# Side-chain requirements of a nanobody designed against a KaiB domain

An asparagine on a helix stands out among the leucines, alanines and threonines that the neighbouring loops bring to this site. It belongs to the target, a KaiB domain-containing protein from Magnetospirillum, and its amide can both donate and accept hydrogen bonds. The binder is a nanobody (VHH). Nothing here has been assayed: all structures and effects on binding are a model's predictions.

Target sequence: MSGKFELYVAGGAINSQTARRNLETAMARMNGGGEVEVIDVLADPKRALAAGILLTPALVRRQPKPVGMLLGTLTDHEVLLAFIRPADTP

Starting nanobody: DVQLVESGGGLVQPGGSLRLSCAYSGSTSGISTVDWYRQAPGKERELVAGIVIGSPNIADSTNYADSVKGRFTISRDSAKNTVYLQMNSLKPEDTAVYYCNALQNLKDSDAVYWGQGTQVTVSS

Predicted structure:
């Protein structure tokens, strides 16, 4: 079952650009590790508030459960890969 | 621990002018951008104008939405920790709640702050 992720970013901020690039790299290594929606908190602040986002970038995993969050630029590649790994991958 | 306070909104006739102020206070070290957004009823919040705060040897840089270029001017008084939006040649389409936004740069993340908003109404 493919995962569902949300990446909250603040416009074109450098930390947000770094997180997008790191996430794209990690998803490519997993041969399409799931669906990613990018939410710009400056364009949609109500959605960010409802998700509890006070710091950007933030990567939220909606699927697989449990729901989780990674903060920051996602520079620890091993942590990121473990976070996005599909639930039924041996 | 950063507070943003907007002021200067009000009712104005088409063609008129207003100046909005955004004062930021608290633990303001690391504030990297201060922007004005607006949100009209039933619409998404949109960027109006922004300042990327410079350093001692790099001047601030500004940007504007196409819809306000030539009519609005954003400026900063660093001594007062205040950003201004001078709005000239106002049109009914400019009617919205105007929000101040600030980003505070931390090591590998940014904290996002919003003000409570100030209403601008352009009506004859």
């Amino acid at each position: 079952m493919s995962g569902k992720f949300e990446l909250y970013v603040a416009g074109g901020a450098i930390n947000s650009q770094t997180a997008r690039r790191n996430l794209e790299t990690a998803m490519a290594r997993m041969n399409g590790g799931g669906e990613v929606e990018v939410i710009d908190v400056l364009a949609d602040p109500k959605r960010a508030l409802a998700a509890g986002i006070l710091l950007t970038p933030a990567l939220v995993r909606r699927q697989p459960k449990p729901v989780g969050m990674l903060l920051g630029t996602l520079t620890d590649h091993e942590v990121l890969l473990a976070f996005i790994r599909p639930a039924d991958t041996p | 621990d950063v507070q943003l306070v907007e002021s200067g909104g009000g009712l104005v006739q088409p063609g008129g002018s207003l100046r909005l102020s955004c004062a930021y206070s608290g633990s303001t070290s690391g504030i990297s951008t201060v922007d004005w957004y607006r949100q009209a009823p039933g619409k998404e919040r949109e960027l109006v104008a922004g300042i990327v705060i410079g350093s001692p040897n790099i001047a601030d840089s500004t940007n504007y939405a196409d819809s306000v270029k030539g009519r609005f001017t954003i400026s900063r008084d660093s001594a007062k920790n205040t950003v201004y939006l001078q709005m000239n040649s106002l049109k009914p389409e400019d009617t919205a709640v105007y929000y101040c936004n600030a980003l505070q740069n931390l090591k590998d993340s940014d904290a996002v702050y919003w003000g409570q908003g100030t209403q601008v109404t352009v009506s004859s």

Residues are numbered sequentially along each chain, not by an antibody scheme. In the starting model, the nanobody's CDR3 loop hydrogen-bonds to that asparagine, Asn15, through Ser109 and Asp110. The backbones of Asp108 and Asp110 pair with those of target Thr73 and Thr56, respectively, while Leu103 rests on target Ala10 and Val112 on target Val41. From the framework, Tyr37 meets target Leu42, Arg45 meets target Pro45, and Trp114 touches both. Each variant is made from, and compared with, the best design so far, termed the parent sequence.

## 1. Asn105→Gln

Asn105 of CDR3 only grazes target Asn15, and the mutation lengthens its side chain by a methylene group. In the Asn105→Gln variant, predicted recognition of the target is improved over the parent sequence. Gln105 makes the same marginal contact, so the contacts do not explain the gain. The mutation is carried forward.

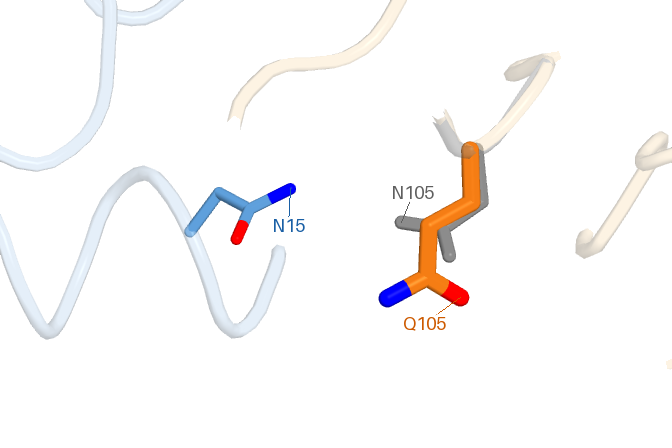
Asn105→Gln beside target Asn15, with the old side chain in gray, the new one in orange and the target in blue. In every panel, a dashed line is a polar contact in that particular model; the description keeps to bonds found in a majority of the models.

## 2. Leu103→Tyr/Ser109→Ala

Binder Leu103 lies against target Ala10, and Ser109 makes a backbone hydrogen bond to target Asn15. The takeaway for this pair is that predicted binding deteriorates sharply. The model cannot place the nanobody reliably, and neither mutation is kept. Tyrosine may be too bulky beside Ala10, or the serine hydroxyl may help shape the loop, but the two effects cannot be separated.

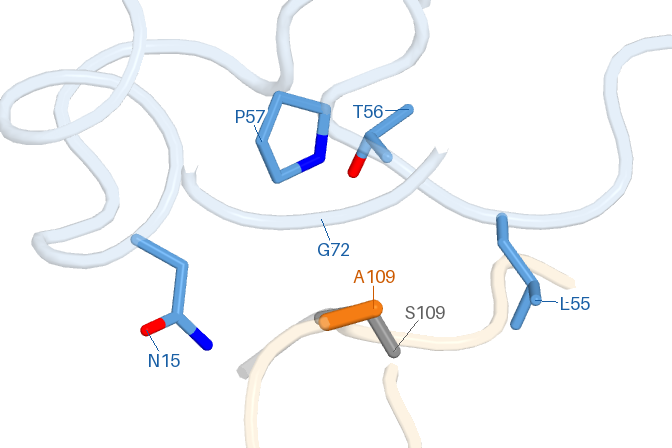
Ser109→Ala among target Asn15, Leu55, Thr56, Pro57 and Gly72.

## 3. Asp110→Trp

Binder Asp110 hydrogen-bonds to target Asn15 and pairs its backbone with that of target Thr56. Following Asp110→Trp, computed affinity decreases greatly relative to the parent sequence. No dependable complex emerges, and aspartate stays. A large indole probably cannot substitute for a compact carboxylate where the two backbones approach so closely.

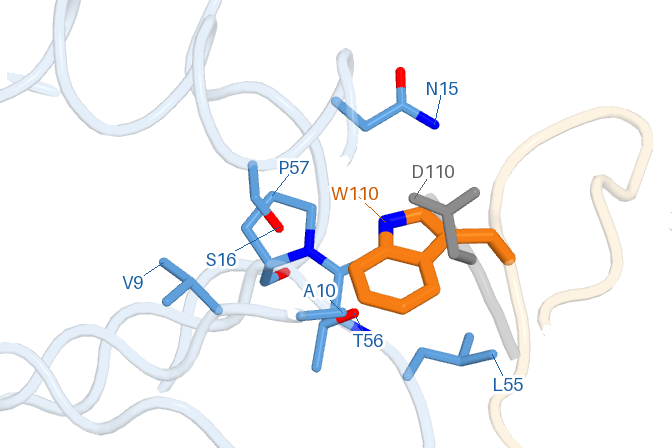
Asp110→Trp laid onto the parent's pose, near target Ala10, Asn15, Ser16 and Thr56.

## 4. Asp108→Arg

Binder Asp108 shares a main-chain hydrogen bond with target Thr73. In the Asp108→Arg variant, modelled recognition is far poorer than in the parent sequence. The binding geometry becomes uncertain, and the mutation is dropped. Arginine offers the same backbone groups, so its long, positively charged side chain presumably disturbs the loop or its approach to the target.

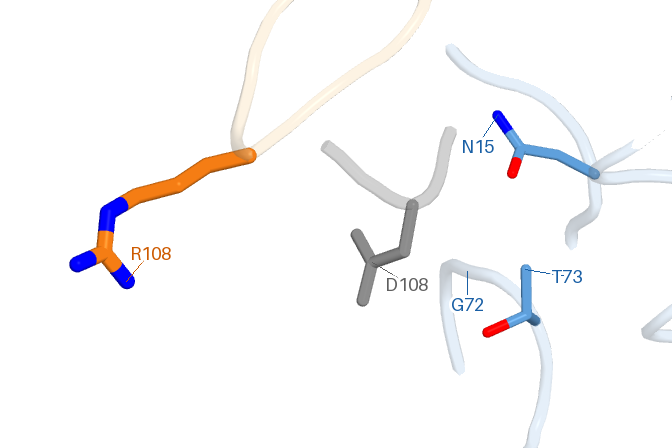
Asp108→Arg superimposed on the parent's pose, with target Asn15, Gly72 and Thr73.

## 5. Ala111→Ser

This mutation adds a hydroxyl to binder Ala111, which lightly brushes target Leu54 and Leu55. The upshot is that predicted binding deteriorates severely. The variant has no well-defined placement on the target, and alanine is retained. One possible reason is that a hydroxyl beside leucine side chains gives up water without finding a new hydrogen-bond partner.

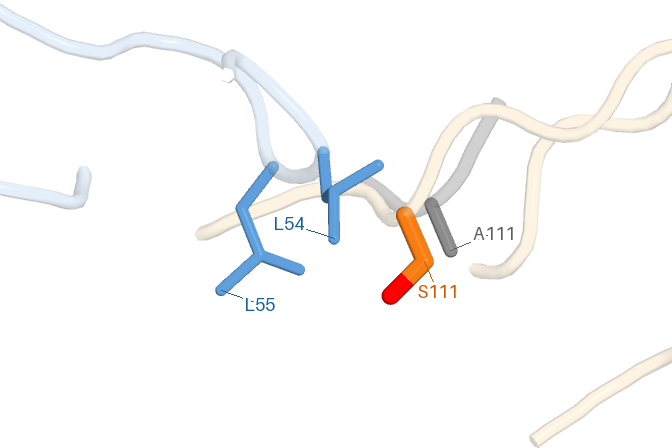
Ala111→Ser next to target Leu54 and Leu55.

## 6. Val112→Leu

Binder Val112 sits against target Val41. With the parent sequence as reference, expected affinity decreases following Val112→Leu. Leu112 keeps the Val41 contact and pairs its backbone with that of target Leu54, while Asp110 gains a backbone hydrogen bond to target Thr56. Framework Trp114, however, loses its packing against target Leu42. The longer side chain may shift the nanobody enough that the lost nonpolar contact outweighs the added hydrogen bonds. The variant is set aside.

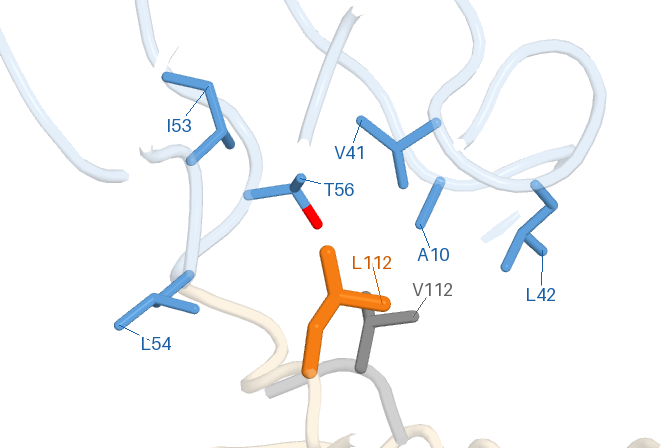
Val112→Leu with target Val41, Leu42, Leu54 and Thr56 among its surroundings.

## 7. Lys107→Gly

Binder Lys107 has only a glancing contact with target Asn15, and glycine removes its side chain altogether. In the Lys107→Gly variant, predicted recognition is better than in the parent sequence. Gly107 forms a backbone hydrogen bond to Asn15, while binder Asp108 gives up its main-chain bond with target Thr73. Glycine tolerates backbone angles that are unfavorable for other residues, which may let the loop turn toward the asparagine. Gly107 joins Gln105 in the parent sequence.

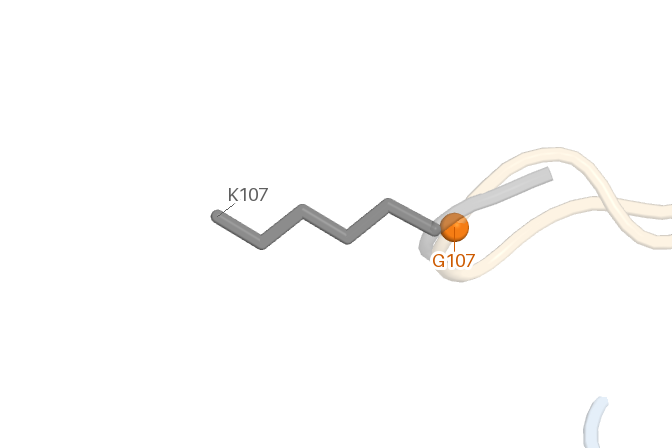
Lys107→Gly, with no target residue near enough to be drawn.

## 8. Asp108→Asn

Binder Asp108 now simply leans on target Thr73, and the mutation removes its charge while preserving its shape. The finding for Asp108→Asn is that computed binding holds roughly steady. Asn108 also packs against Thr73, suggesting that this contact does not need a negative charge. With no clear gain, the parent sequence keeps aspartate.

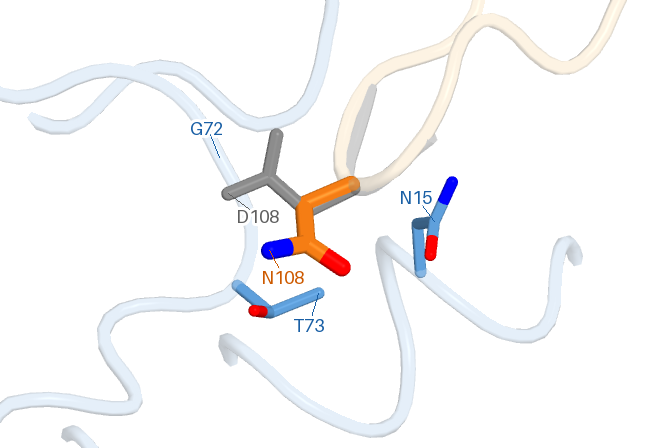
Asp108→Asn alongside target Asn15, Gly72 and Thr73.

## 9. Asp110→Leu

In the current parent sequence, Asp110 both packs against and hydrogen-bonds to target Asn15, and it still pairs with the backbone of target Thr56. Following Asp110→Leu, predicted affinity falls steeply. No trustworthy bound arrangement is found, and the mutation is discarded. Leucine branches much as aspartate does, but its side chain cannot hydrogen-bond, which points to a need for polar chemistry here.

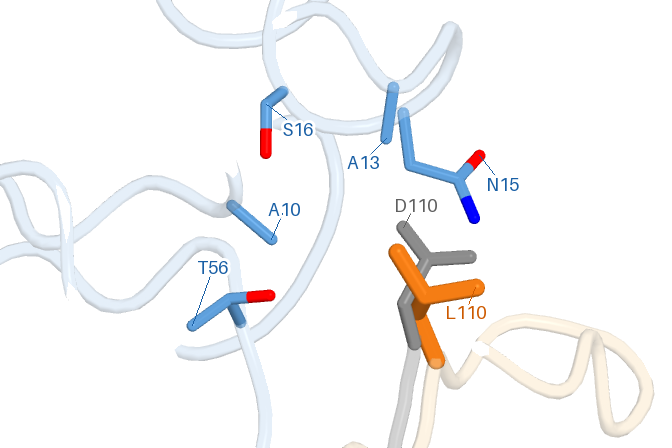
Asp110→Leu placed on the parent's pose, amid target Ala10, Ala13, Asn15, Ser16 and Thr56.

## 10. Asp110→Asn

An amide of nearly the same shape replaces the carboxylate of binder Asp110, the partner of target Asn15 and Thr56. In the Asp110→Asn variant, modelled recognition is much poorer than in the parent sequence. The nanobody's position is unresolved, and aspartate is again retained. Size and polarity appear insufficient: the position may need the negative charge itself, or an acceptor oxygen where asparagine presents a donor.

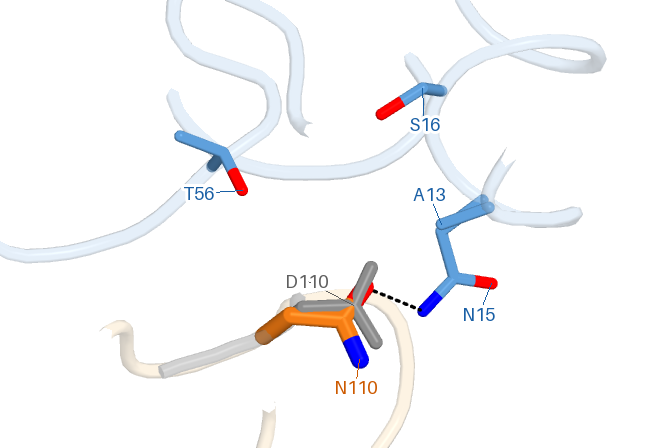
Asp110→Asn with target Ala13, Asn15, Ser16 and Thr56.

## 11. Asn101→Met/Val112→Arg

Binder Asn101 just reaches target Leu42, while Val112 rests on the adjacent target Val41. The takeaway for these mutations is that predicted binding deteriorates greatly. The model settles on no reliable complex, and both are dropped. A long, charged arginine plausibly suits this nonpolar patch poorly, although methionine may share the responsibility.

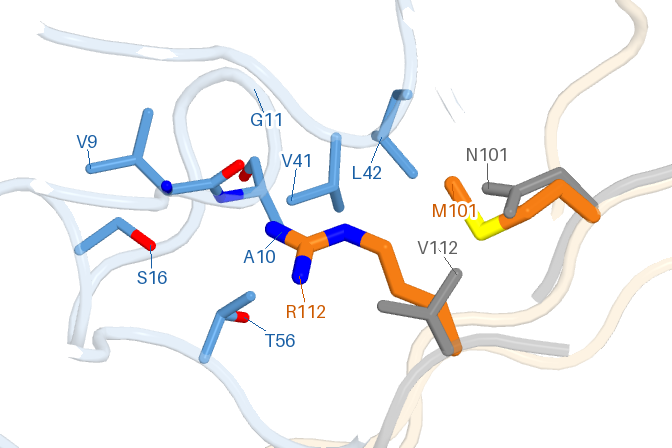
Asn101→Met/Val112→Arg overlaid on the parent's pose, near target Ala10, Val41, Leu42 and Thr56.

## 12. Asn101→Leu

Here binder Asn101, at the fringe of target Leu42, is mutated alone. Relative to the parent sequence, computed affinity decreases following Asn101→Leu. Leu101 does pack against Leu42, so the contacts leave the loss unexplained. The asparagine amide may support the base of CDR3 in a way that a hydrocarbon cannot, and it stays in the parent sequence.

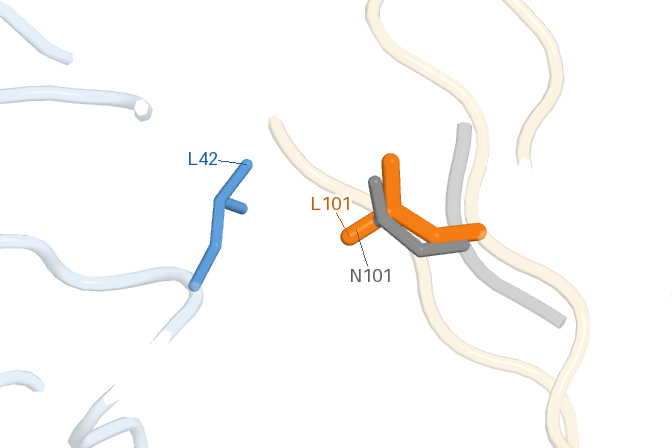
Asn101→Leu beside target Leu42.

## 13. Asp110→Tyr

A phenol ring takes the place of the carboxylate at binder Asp110, which links CDR3 to target Asn15 and Thr56. In the Asp110→Tyr variant, recognition is predicted to be far poorer than in the parent sequence. No credible docking results, and the variant is rejected. Tyrosine can hydrogen-bond, but its hydroxyl is neutral and probably too far from the backbone to stand in for aspartate.

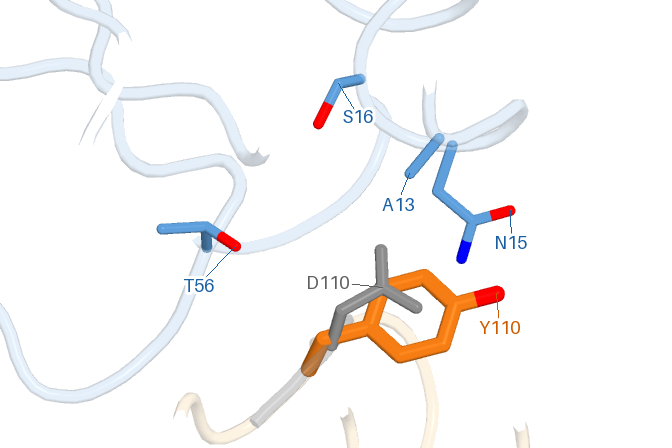
Asp110→Tyr near target Ala13, Asn15, Ser16 and Thr56.

## 14. Leu103→Trp/Asp110→Glu

Both binder side chains grow: Leu103, which contacts target Ala10, and Asp110, which engages target Asn15 and Thr56. The upshot for this pair is that modelled binding deteriorates sharply. The interface cannot be assigned with confidence, and neither mutation is adopted. Glutamate preserves the charge but may carry it too far out. Because tryptophan could itself crowd the interface, the result does not establish how glutamate would fare alone.

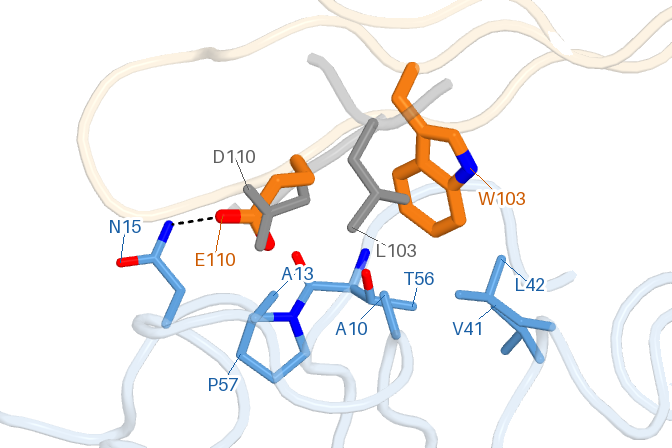
Leu103→Trp/Asp110→Glu among target residues including Ala10, Asn15, Leu42 and Thr56.

## 15. Asn101→Ile/Asp108→Leu

Aliphatic residues replace binder Asn101, which skims target Leu42, and Asp108, which lies against target Thr73. Following these mutations, expected affinity drops below that of the parent sequence. Ile101 still scarcely reaches Leu42, and Leu108 keeps the Thr73 contact. The variant seems to surrender polar groups without gaining packing, though the cost cannot be assigned to either mutation. The parent sequence is unchanged.

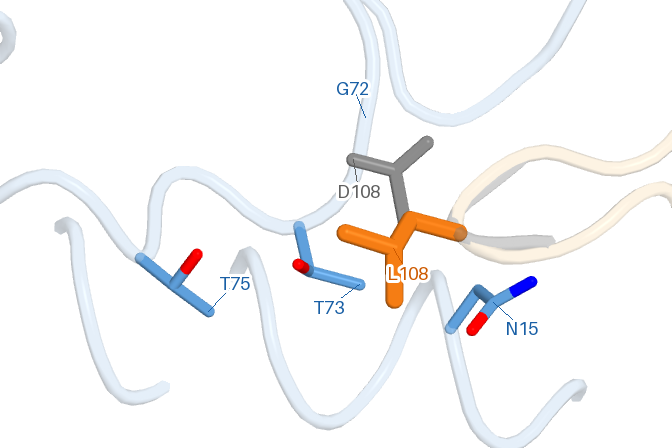
Asp108→Leu with target Asn15, Gly72, Thr73 and Thr75.

## 16. Leu103→Asn

Binder Leu103, which covers target Ala10, becomes a somewhat smaller, polar residue. In the Leu103→Asn variant, predicted recognition is far weaker than in the parent sequence. Asn103 retains only a faint contact with Ala10. The likely cause is lost hydrophobic packing, since an amide is a poor partner for alanine's methyl group. Leucine is kept.

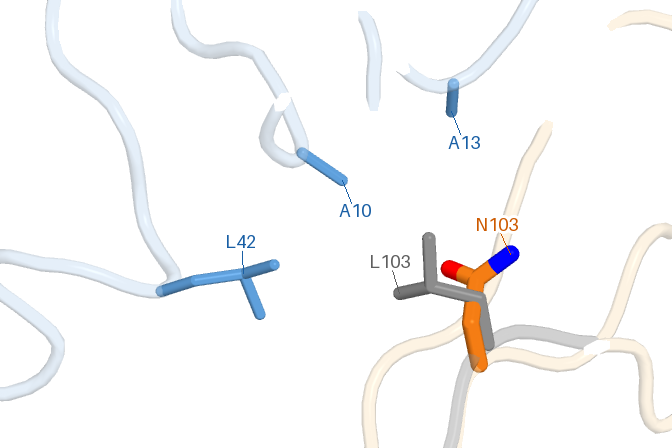
Leu103→Asn near target Ala10, Ala13 and Leu42.

## 17. Ser109→Thr/Val112→Ala

Binder Ser109 makes a backbone hydrogen bond to target Asn15 and packs against target Leu55, while Val112 contacts target Val41. The takeaway for this pair is that predicted binding improves. Thr109 preserves the serine's interactions. Ala112 no longer rests on Val41 and only grazes target Leu42, against which binder Leu103 now packs. Threonine's branched side chain may steady the loop, and the smaller alanine may let Leu103 settle closer, but neither contribution is isolated. Both mutations are carried forward.

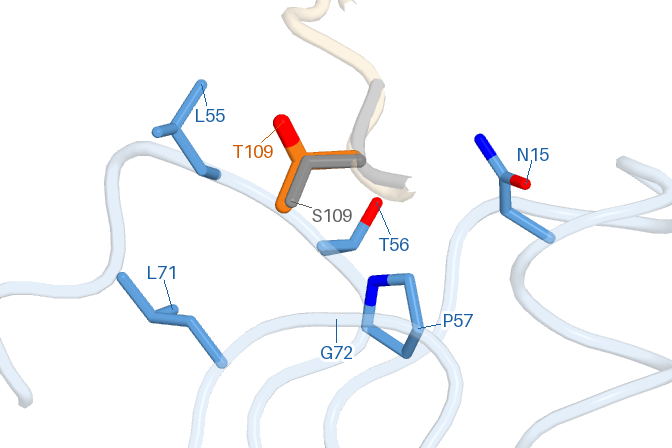
Ser109→Thr among target Asn15, Leu55, Thr56, Pro57, Leu71 and Gly72.

## The resulting design

The best design combines Asn105→Gln/Lys107→Gly/Ser109→Thr/Val112→Ala. It is predicted to bind far better than the starting nanobody, although confidence in its modelled interface is only moderate.

Final sequence: DVQLVESGGGLVQPGGSLRLSCAYSGSTSGISTVDWYRQAPGKERELVAGIVIGSPNIADSTNYADSVKGRFTISRDSAKNTVYLQMNSLKPEDTAVYYCNALQQLGDTDAAYWGQGTQVTVSS

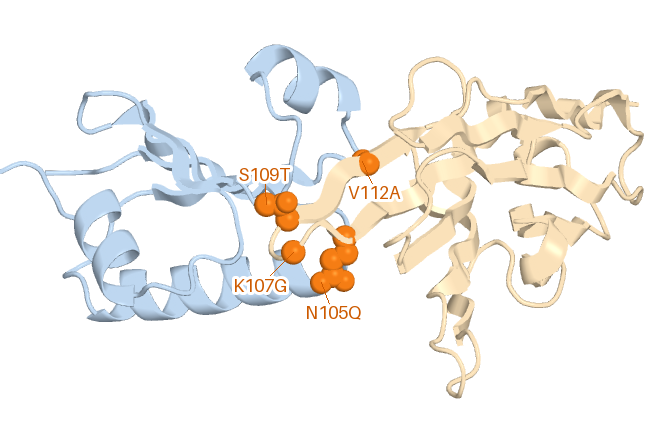
The whole final complex, with the target in pale blue, the binder in pale orange and the side chains that differ from the start as orange spheres.

## What the target asks of a binder

The predictions favor a CDR3 that gathers around target Asn15, with backbone hydrogen bonds from binder Gly107 and Thr109 and a further hydrogen bond from Asp110, which also pairs with the backbone of target Thr56. Aspartate at 110 is the clearest preference, as even asparagine brings a large predicted loss. Glycine is preferred to lysine at binder position 107, and glutamine to asparagine at 105, the latter for no evident structural reason. Serine or threonine at 109 fits against target Leu55. Position 108, lying on target Gly72 and Thr73, accepts aspartate or asparagine.

The other part of the interface is largely nonpolar. Target Leu42 is covered by binder Tyr37, Asn101, Leu103 and Trp114, with Leu103 also reaching target Ala10. Here the predictions favor leucine at 103, asparagine over leucine at 101, and a small side chain at 112, although alanine there is supported only together with Thr109.

The models argue against replacing binder Asp110, and against arginine at 108, serine at 111, asparagine at 103 and leucine at 112. Aromatic residues at 103 and arginine at 112 are also suspect, though they appear only in paired mutations. Overall, the predictions favor compact side chains that preserve both the hydrogen bonding around target Asn15 and the packing over target Ala10 and Leu42.